User: How does an antibody grip a site where acidic helices sit beside polar loops and a tryptophan? The target is a phage XkdN-like protein from Exiguobacterium.

Target: MANQSLIEKLLKRQEEEVKVEVELKGLADTPFYVKLDKALYKELEKEASQTQGEKELPHSVYVERLDALVVVRSLHDHNENPVFTGELYEALGTWDATEIVKKVVTLAEELVIHQAAKECLGFIRLDKVKKENDALKN

Starting Fv: VH: QVQLVQSGAEVKKPGASVKVSCKAFGYNFTSGTMHWVRQAPGQGLEWVGWIHLVLGQTRYAQKFQGRVTMTRDTSISTAYMELSRLRSDDTAVYYCARSLWINEELTVSWGQGTMVTVSS VL: DIQMTQSPSSVSASVGDRVTIACQASQYISDQLNWYQQRPGKAPQLLIYKASTLQSGVPSRFSGSGSGTDFTLTINSLQPEDFATYYCQQRWSTPSTFGGGTKLEIK

In silico complex, binder last:
């Protein structure tokens, strides 16, 4: 019976959409969603590692690229549409995620999005756990 | 289907200005950008700049900065490119090209081109 | 500015041949590379965007590949209507820049 329960839970995970709601009040009063599953994250890692024919990419450049790609590719609006679109990139004059984040995303917004991205990947947010524990006491 | 119809050929003397128009049919200026691209006789394509059709924001290639002005009139769905202080090496066909992204799909529609000849 | 280098500058081929055209960017542009076909006396037309995505209505004998700095346009089973000049264009940053073109001549 424990085996069947675990199997059912694992099968159910297969169908679940991985998203986390966030508030970015500097942008809008509506909710935003961070959507990042393991498959997308692996694609972003590959994209961040690309070089201009040179063999070595400094680790700090890789990290900066990956962090920016997570922000740009995971953030969705209240209708669950991507916030960063081809129309926006064209208006900004760049498709480079690092330049986009520098231009239009605050550091506080980056931190909120990255915390939600960690939750998408299976990490637990400490502030969310504390709120749930407090609600249970009351 | 979107159609872009450009103004007719122009012959100019060095030092003059030219203003090329690009009128859209089947498309209102509610989104997208208009790019301007030129092609000298027997040569390749050269990007001149673009204008956001709703916001009016512009970006120009550095070599045209200070000599080119792009505008649009949304009420008649028409974009314009004006190039001043013309030189003989500005002789080219000038194309307008509307770029539009919808649901991560790109479409690009081109005008028929406007020949601008600059000769002394 | 990002320079786009196309090769070859021209190629002669027969109907039914496979043709490849290369495009190299002077710096990283991810997948932000378009391919255009320009028939004689006509405006260019978009074939491929984002390096490998065919525009609607483009025949499946056209394909694109590459990312970063090195890109390839391939035409399988060349047809008479494919006689044209082909241009790559980077859309990564402004100014957007084109390759020098590849003229495809059918023997």
């Amino acid at each position: 019976m424990a085996n069947q329960s675990l199997i059912e839970k694992l099968l159910k995970r297969q169908e679940e959409e991985v998203k986390v709601e966030v508030e970015l009040k500097g942008l809008a009063d509506t909710p935003f969603y961070v959507k990042l599953d393991k498959a997308l994250y692996k694609e972003l890692e590959k994209e961040a590692s690309q070089t201009q024919g040179e063999k070595e990419l400094p680790h700090s450049v890789y990290v900066e690229r990956l962090d920016a790609l997570v922000v740009v590719r995971s953030l969705h609006d209240h209708n669950e549409n991507p916030v960063f679109t081809g129309e926006l990139y064209e208006a900004l004059g760049t498709w480079d995620a690092t330049e986009i984040v520098k231009k239009v995303v605050t550091l506080a917004e980056e931190l909120v999005i990255h915390q939600a991205a960690k939750e998408c990947l299976g990490f637990i947010r400490l502030d969310k756990v504390k709120k749930e524990n407090d609600a249970l006491k009351n | 289907q979107v159609q872009l119809v450009q103004s007719g050929a122009e012959v100019k003397k060095p030092g003059a200005s030219v203003k090329v128009s690009c009128k859209a049919f089947g498309y209102n200026f509610t989104s997208g950008t208009m790019h301007w691209v030129r092609q000298a006789p027997g040569q390749g394509l050269e990007w001149v700049g673009w204008i956001h059709l709703v916001l009016g924001q512009t970006r120009y290639a550095q070599k045209f900065q200070g000599r080119v002005t792009m505008t649009r009139d949304t009420s008649i769905s028409t974009a314009y490119m004006e190039l001043s202080r013309l030189r003989s090496d500005d002789t080219a066909v000038y194309y307008c090209a509307r770029s539009l992204w919808i649901n991560e799909e790109l479409t690009v529609s081109w005008g028929q081109g406007t020949m601008v000849t600059v000769s002394s | 500015d990002i320079q786009m280098t196309q090769s070859p500058s021209s190629v002669s081929a027969s109907v039914g041949d496979r043709v490849t055209i290369a495009c190299q960017a002077s710096q990283y542009i991810s997948d932000q590379l378009n391919w255009y076909q320009q028939r004689p006396g006509k405006a260019p037309q978009l074939l491929i965007y984002k390096a490998s995505t065919l525009q609607s209505g483009v025949p499946s004998r056209f394909s694109g590949s590459g990312s970063g700095t090195d890109f390839t346009l391939t035409i399988n089973s060349l047809q008479p209507e494919d006689f044209a000049t082909y241009y790559c264009q980077q859309r990564w940053s402004t100014p957007s820049t084109f390759g020098g073109g590849t003229k495809l001549e059918i023997k």

Expert: It has to compensate charged and polar groups for the water they lose on binding. All structures and binding effects here are predicted, not measured. Numbering runs sequentially along each chain.

At the start, target E90 forms a salt bridge with VL R91 and hydrogen bonds with VH T33, H35, S99 and W101. Nearby, CDR-L3 lies along the target loop from G93 to D96.

User: Is the variant with VH H35K, VH Q57R and VL W92K a weaker or stronger partner?

Expert: Far weaker, by prediction. VH H35 bonds to target E90, VH Q57 grazes target A91, and VL W92 rests against target W95 and D96, pairing backbones with W95. The variant has no reliable pose, and no single replacement can be blamed.

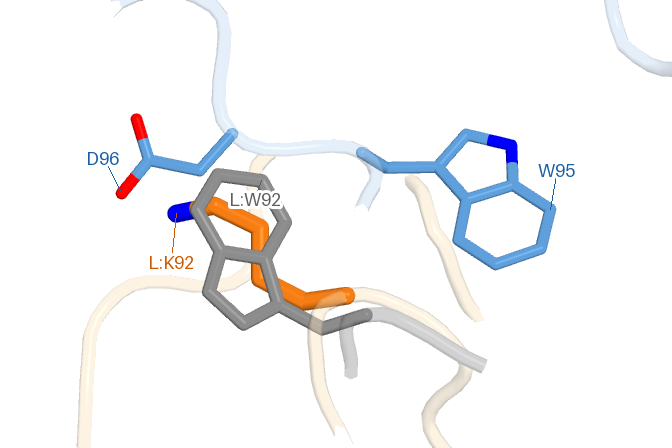
VL W92K beside target W95 and D96, with the old side chain gray, the new one orange and target residues blue. In every panel, a dashed line is a polar contact in that particular model; a bond that most other predictions lack is treated as absent in the text.

User: Will the target be bound less tightly after VL Q27N?

Expert: Yes, much less tightly in the model. VL Q27, in CDR-L1, only brushes target Q52, and asparagine keeps the amide while losing one carbon. No dependable pose emerges, and the contacts do not explain so large a loss.

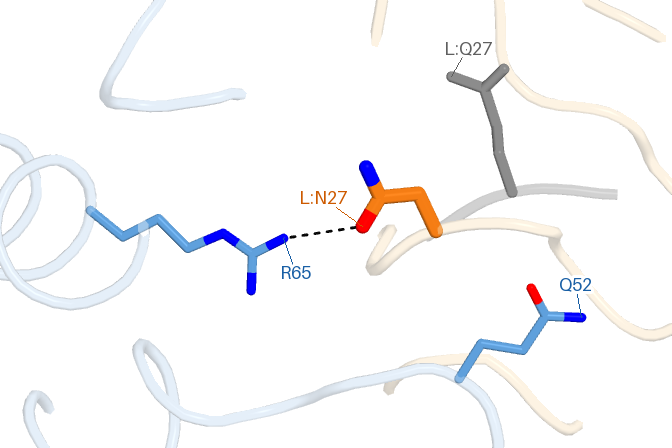
VL Q27N with target Q52 and R65.

User: Rate VH S31R as positive, negative or null for affinity.

Expert: Positive, as computed. Serine in CDR-H1 hardly reaches target E87, whereas the longer, positively charged arginine forms a salt bridge with it. VH W101 also settles against target E90. These gains apparently outweigh the hydrogen bonds lost from VL Y28 to the target E47 backbone and from VL S67 to target Q50. This variant becomes the incumbent, the design that subsequent replacements build on.

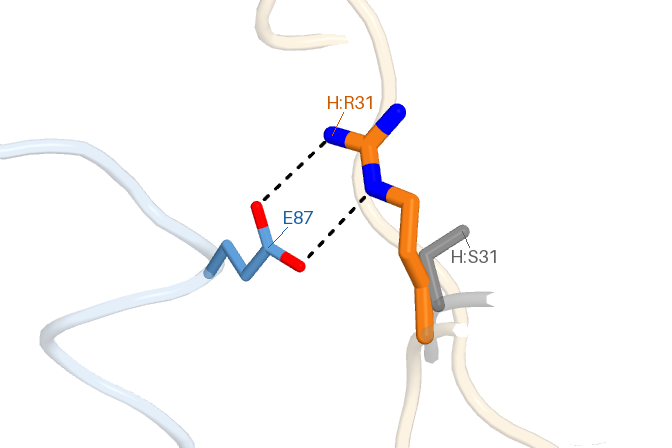
VH S31R with target E87.

User: Do VL Y28H and W92L make a weaker or stronger partner?

Expert: A far weaker one, the prediction suggests. In the incumbent, VL Y28 lies against target Q50, and VL W92 against target W95 and D96. Smaller side chains may cover these surfaces poorly, but the new contacts are uncertain.

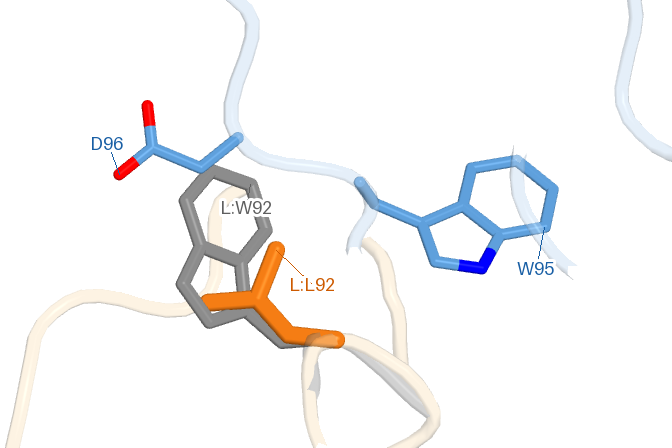
VL W92L overlaid on the incumbent's pose, with target W95 and D96.

User: Does binding loosen with VH R31H, VL Y28M and VL S93G?

Expert: Yes, predicted binding is much looser. Histidine, mostly uncharged, is unlikely to preserve the salt bridge to target E87, and methionine removes the ring beside target Q50. VL S93 scarcely meets target G93 and T94, though glycine could make CDR-L3 floppier. Without a trustworthy pose, these remain possibilities.

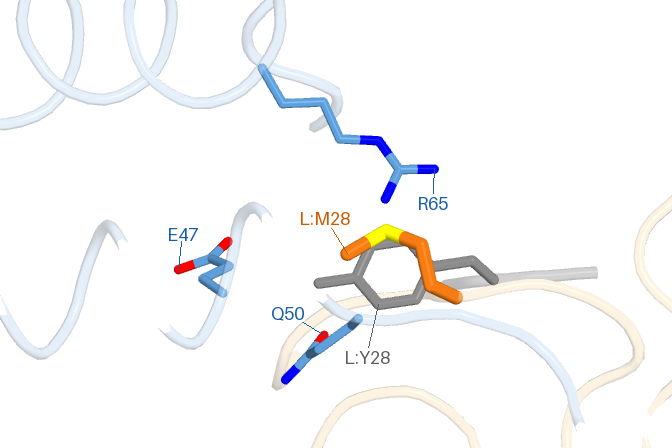
VL Y28M with target E47, Q50 and R65.

User: How do VL W92Y and S93N rate for affinity?

Expert: Positive, by prediction. Tyrosine keeps the backbone hydrogen bond to target W95 and the packing against W95 and D96. Asparagine adds a hydrogen bond to target T94, which serine barely reaches, and VL Y28 gains one to target E47. The added bonds plausibly help, although the trial does not separate the replacements. Both enter the incumbent.

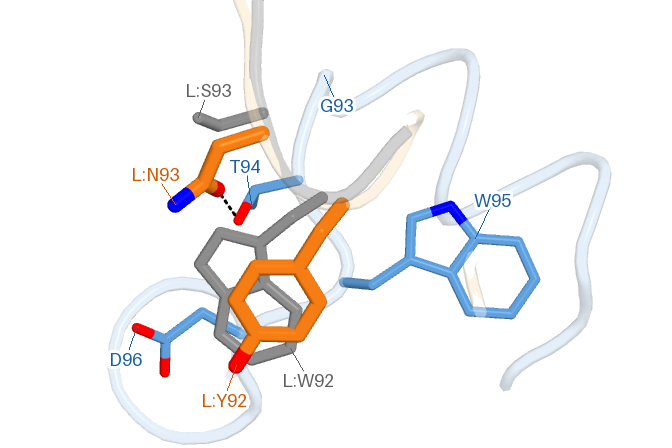
VL W92Y and S93N with target G93, T94, W95 and D96.

User: Is the variant with VH W101S, VL Y28K and VL Y92N weaker or stronger?

Expert: Much weaker, as modelled. Three aromatic residues go at once: VH W101 spans target G86, E87, E90 and W95, VL Y28 meets target E47 and Q50, and VL Y92 covers target W95 and D96. Lost packing is a reasonable guess, though the variant cannot be placed with confidence.

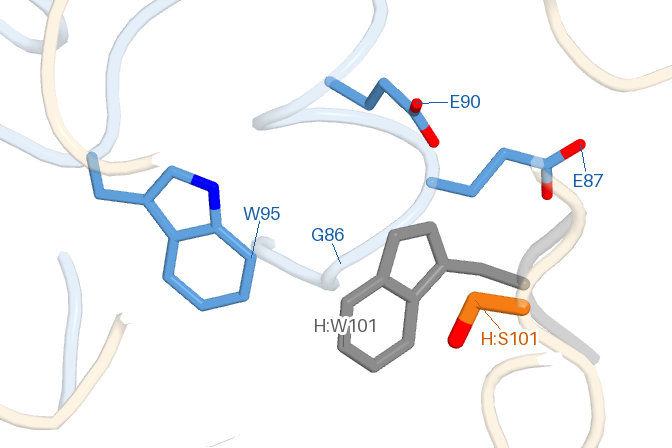
VH W101S overlaid on the incumbent's pose, with target G86, E87, E90 and W95.

User: Will the target be held less tightly after VH S99D?

Expert: Yes, the computed hold is weaker. This CDR-H3 serine hydrogen bonds to target E90. Aspartate instead presses a negative charge against that carboxylate, which probably repels it.

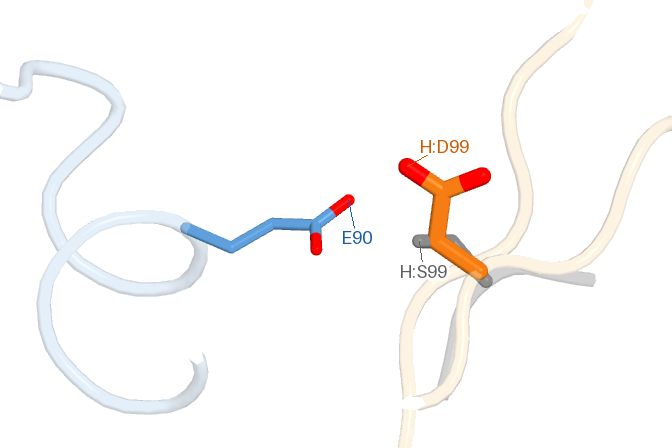
VH S99D with target E90.

User: Rate VH R31K, S99H and E104H together.

Expert: Strongly negative for predicted affinity. VH R31 pairs with target E87, VH S99 bonds to target E90, and VH E104 touches target T85 while bonding to the G86 backbone. Lysine keeps the charge with a different geometry, and the histidines may fit poorly, but no credible pose shows which matters.

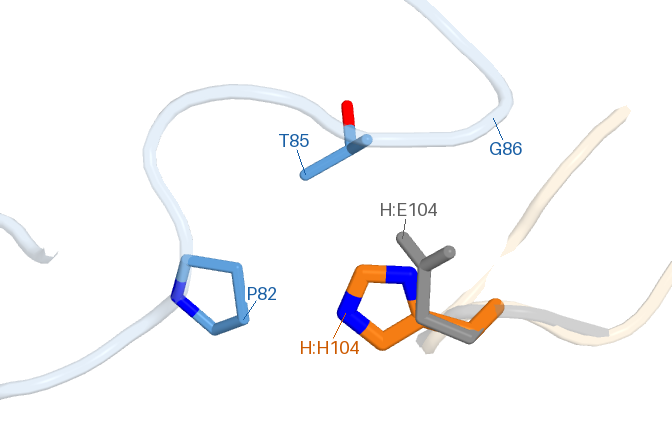
VH E104H overlaid on the incumbent's pose, with target P82, T85 and G86.

User: Do VH E104Y, VL Q27T and VL R91Y give a weaker or stronger partner?

Expert: A far weaker one is expected. Tyrosine cannot reproduce the salt bridge from VL R91 to target E90. The contacts of VH E104 with target T85 and G86 are also at risk, while VL Q27 only skims target Q52. The new arrangement is unresolved, as is each replacement's share.

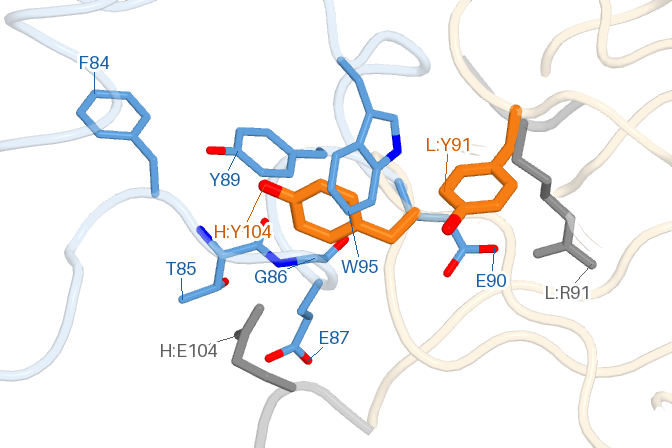
VH E104Y and VL R91Y overlaid on the incumbent's pose, with target residues including T85, G86, E90 and W95.

User: Is the target bound less tightly with VH T33P?

Expert: Yes, less tightly in the prediction. Threonine in CDR-H1 both touches target E90 and hydrogen bonds to it, while proline keeps only the packing. The missing donor may be responsible, though VL T69 also loses contact with target Q52, and VL T94 loses a bond to the target G93 backbone.

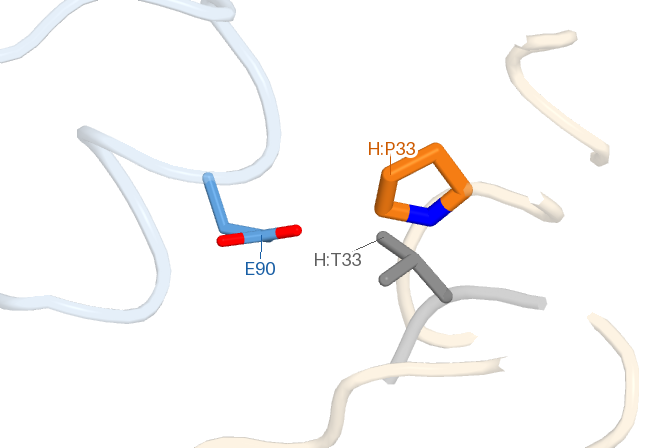
VH T33P with target E90.

User: Is VL R91N positive, negative or null for affinity?

Expert: Strongly negative, as computed. The salt bridge from CDR-L3 to target E90 disappears, leaving a short, neutral asparagine that hardly reaches target E90 or W95. VL T94 also stops packing against target G93. Because this replacement stands alone, it suggests that arginine's charge and reach matter greatly here.

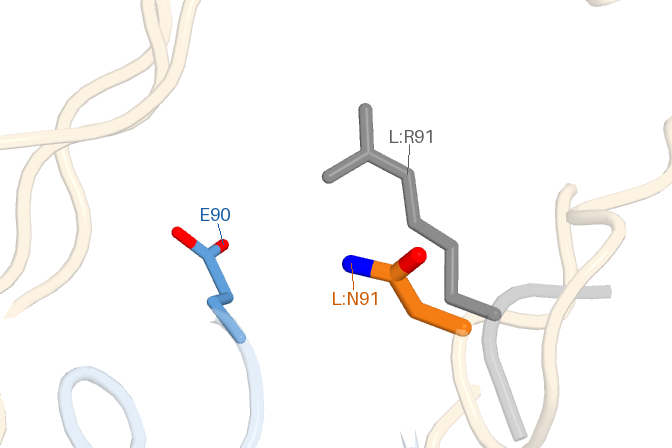
VL R91N with target E90.

User: Is the variant with VH R31G and R59L a weaker or stronger partner?

Expert: Weaker, according to the model. Glycine gives up the salt bridge to target E87. Leucine, in CDR-H2, removes a positive charge near target K103 but merely grazes target G93. Any relief from repulsion seems too small to offset what the pair costs.

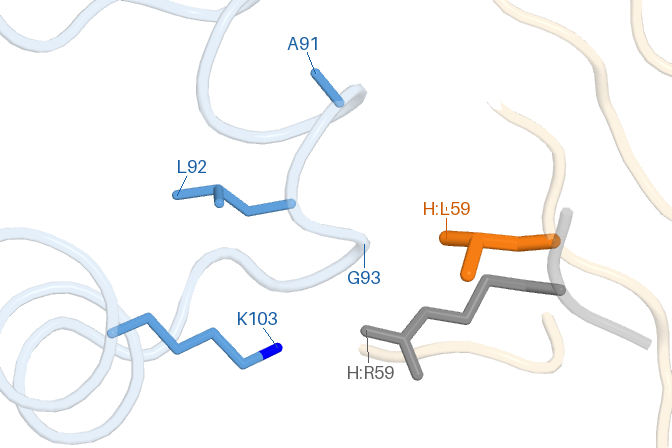
VH R59L with target A91, L92, G93 and K103.

User: Will the target be bound less tightly after VH S99V, VL Y28T and VL Y92W?

Expert: No, more tightly, by prediction. Valine trades serine's hydrogen bond to target E90 for packing, and VH W101 loses its bond there too. VL T28 hydrogen bonds to target Q50, where tyrosine lies against Q50 and bonds to E47. VL S30 now packs against target E47, and VL W92 keeps the same contacts as VL Y92. Better fit may explain the gain, but credit belongs to the combination, and all three replacements are kept.

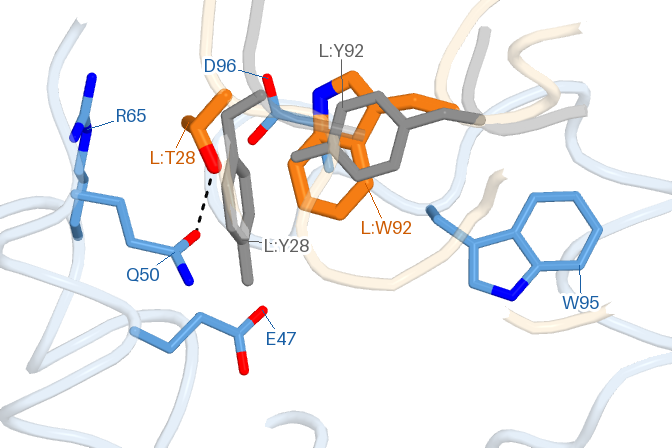
VL Y92W and Y28T with target E47, Q50, R65, W95 and D96.

User: Which design ranks highest overall?

Expert: This incumbent, which differs from the start by VH S31R, VH S99V, VL Y28T and VL S93N. Its predicted binding is far better, and its interface is modelled with confidence.

Final Fv: VH: QVQLVQSGAEVKKPGASVKVSCKAFGYNFTRGTMHWVRQAPGQGLEWVGWIHLVLGQTRYAQKFQGRVTMTRDTSISTAYMELSRLRSDDTAVYYCARVLWINEELTVSWGQGTMVTVSS VL: DIQMTQSPSSVSASVGDRVTIACQASQTISDQLNWYQQRPGKAPQLLIYKASTLQSGVPSRFSGSGSGTDFTLTINSLQPEDFATYYCQQRWNTPSTFGGGTKLEIK

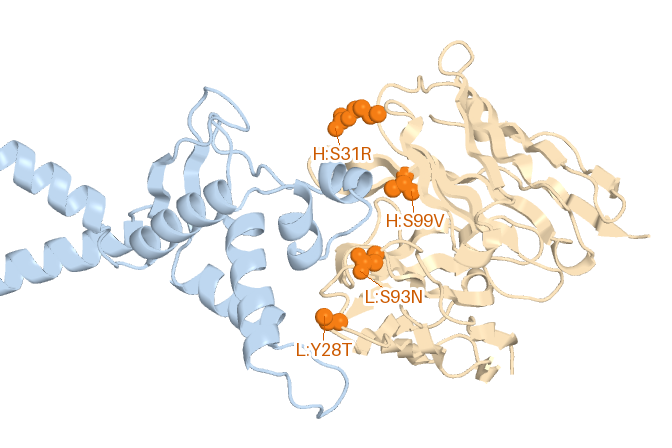
The final complex, with the target pale blue, the binder pale orange and side chains that differ from the start as orange spheres.

User: What does this target want from a binder?

Expert: The predictions favor arginines facing its glutamates: VL R91 at target E90 and VH R31 at target E87. Around E90, the best design combines hydrogen bonds from VH T33 and H35 with packing from VH V99 and W101, so not every neighbor needs to be polar.

Along the target's loops, they favor tryptophan or tyrosine at VL 92 against target W95 and D96. Within the combinations tried, they also favor neutral hydrogen bonding partners, VL N93 for target T94 and VL T28 for target Q50.

They argue against an acid at VH 99, proline at VH 33, asparagine at VL 27, stripping several aromatic contacts together, and giving up either salt bridge.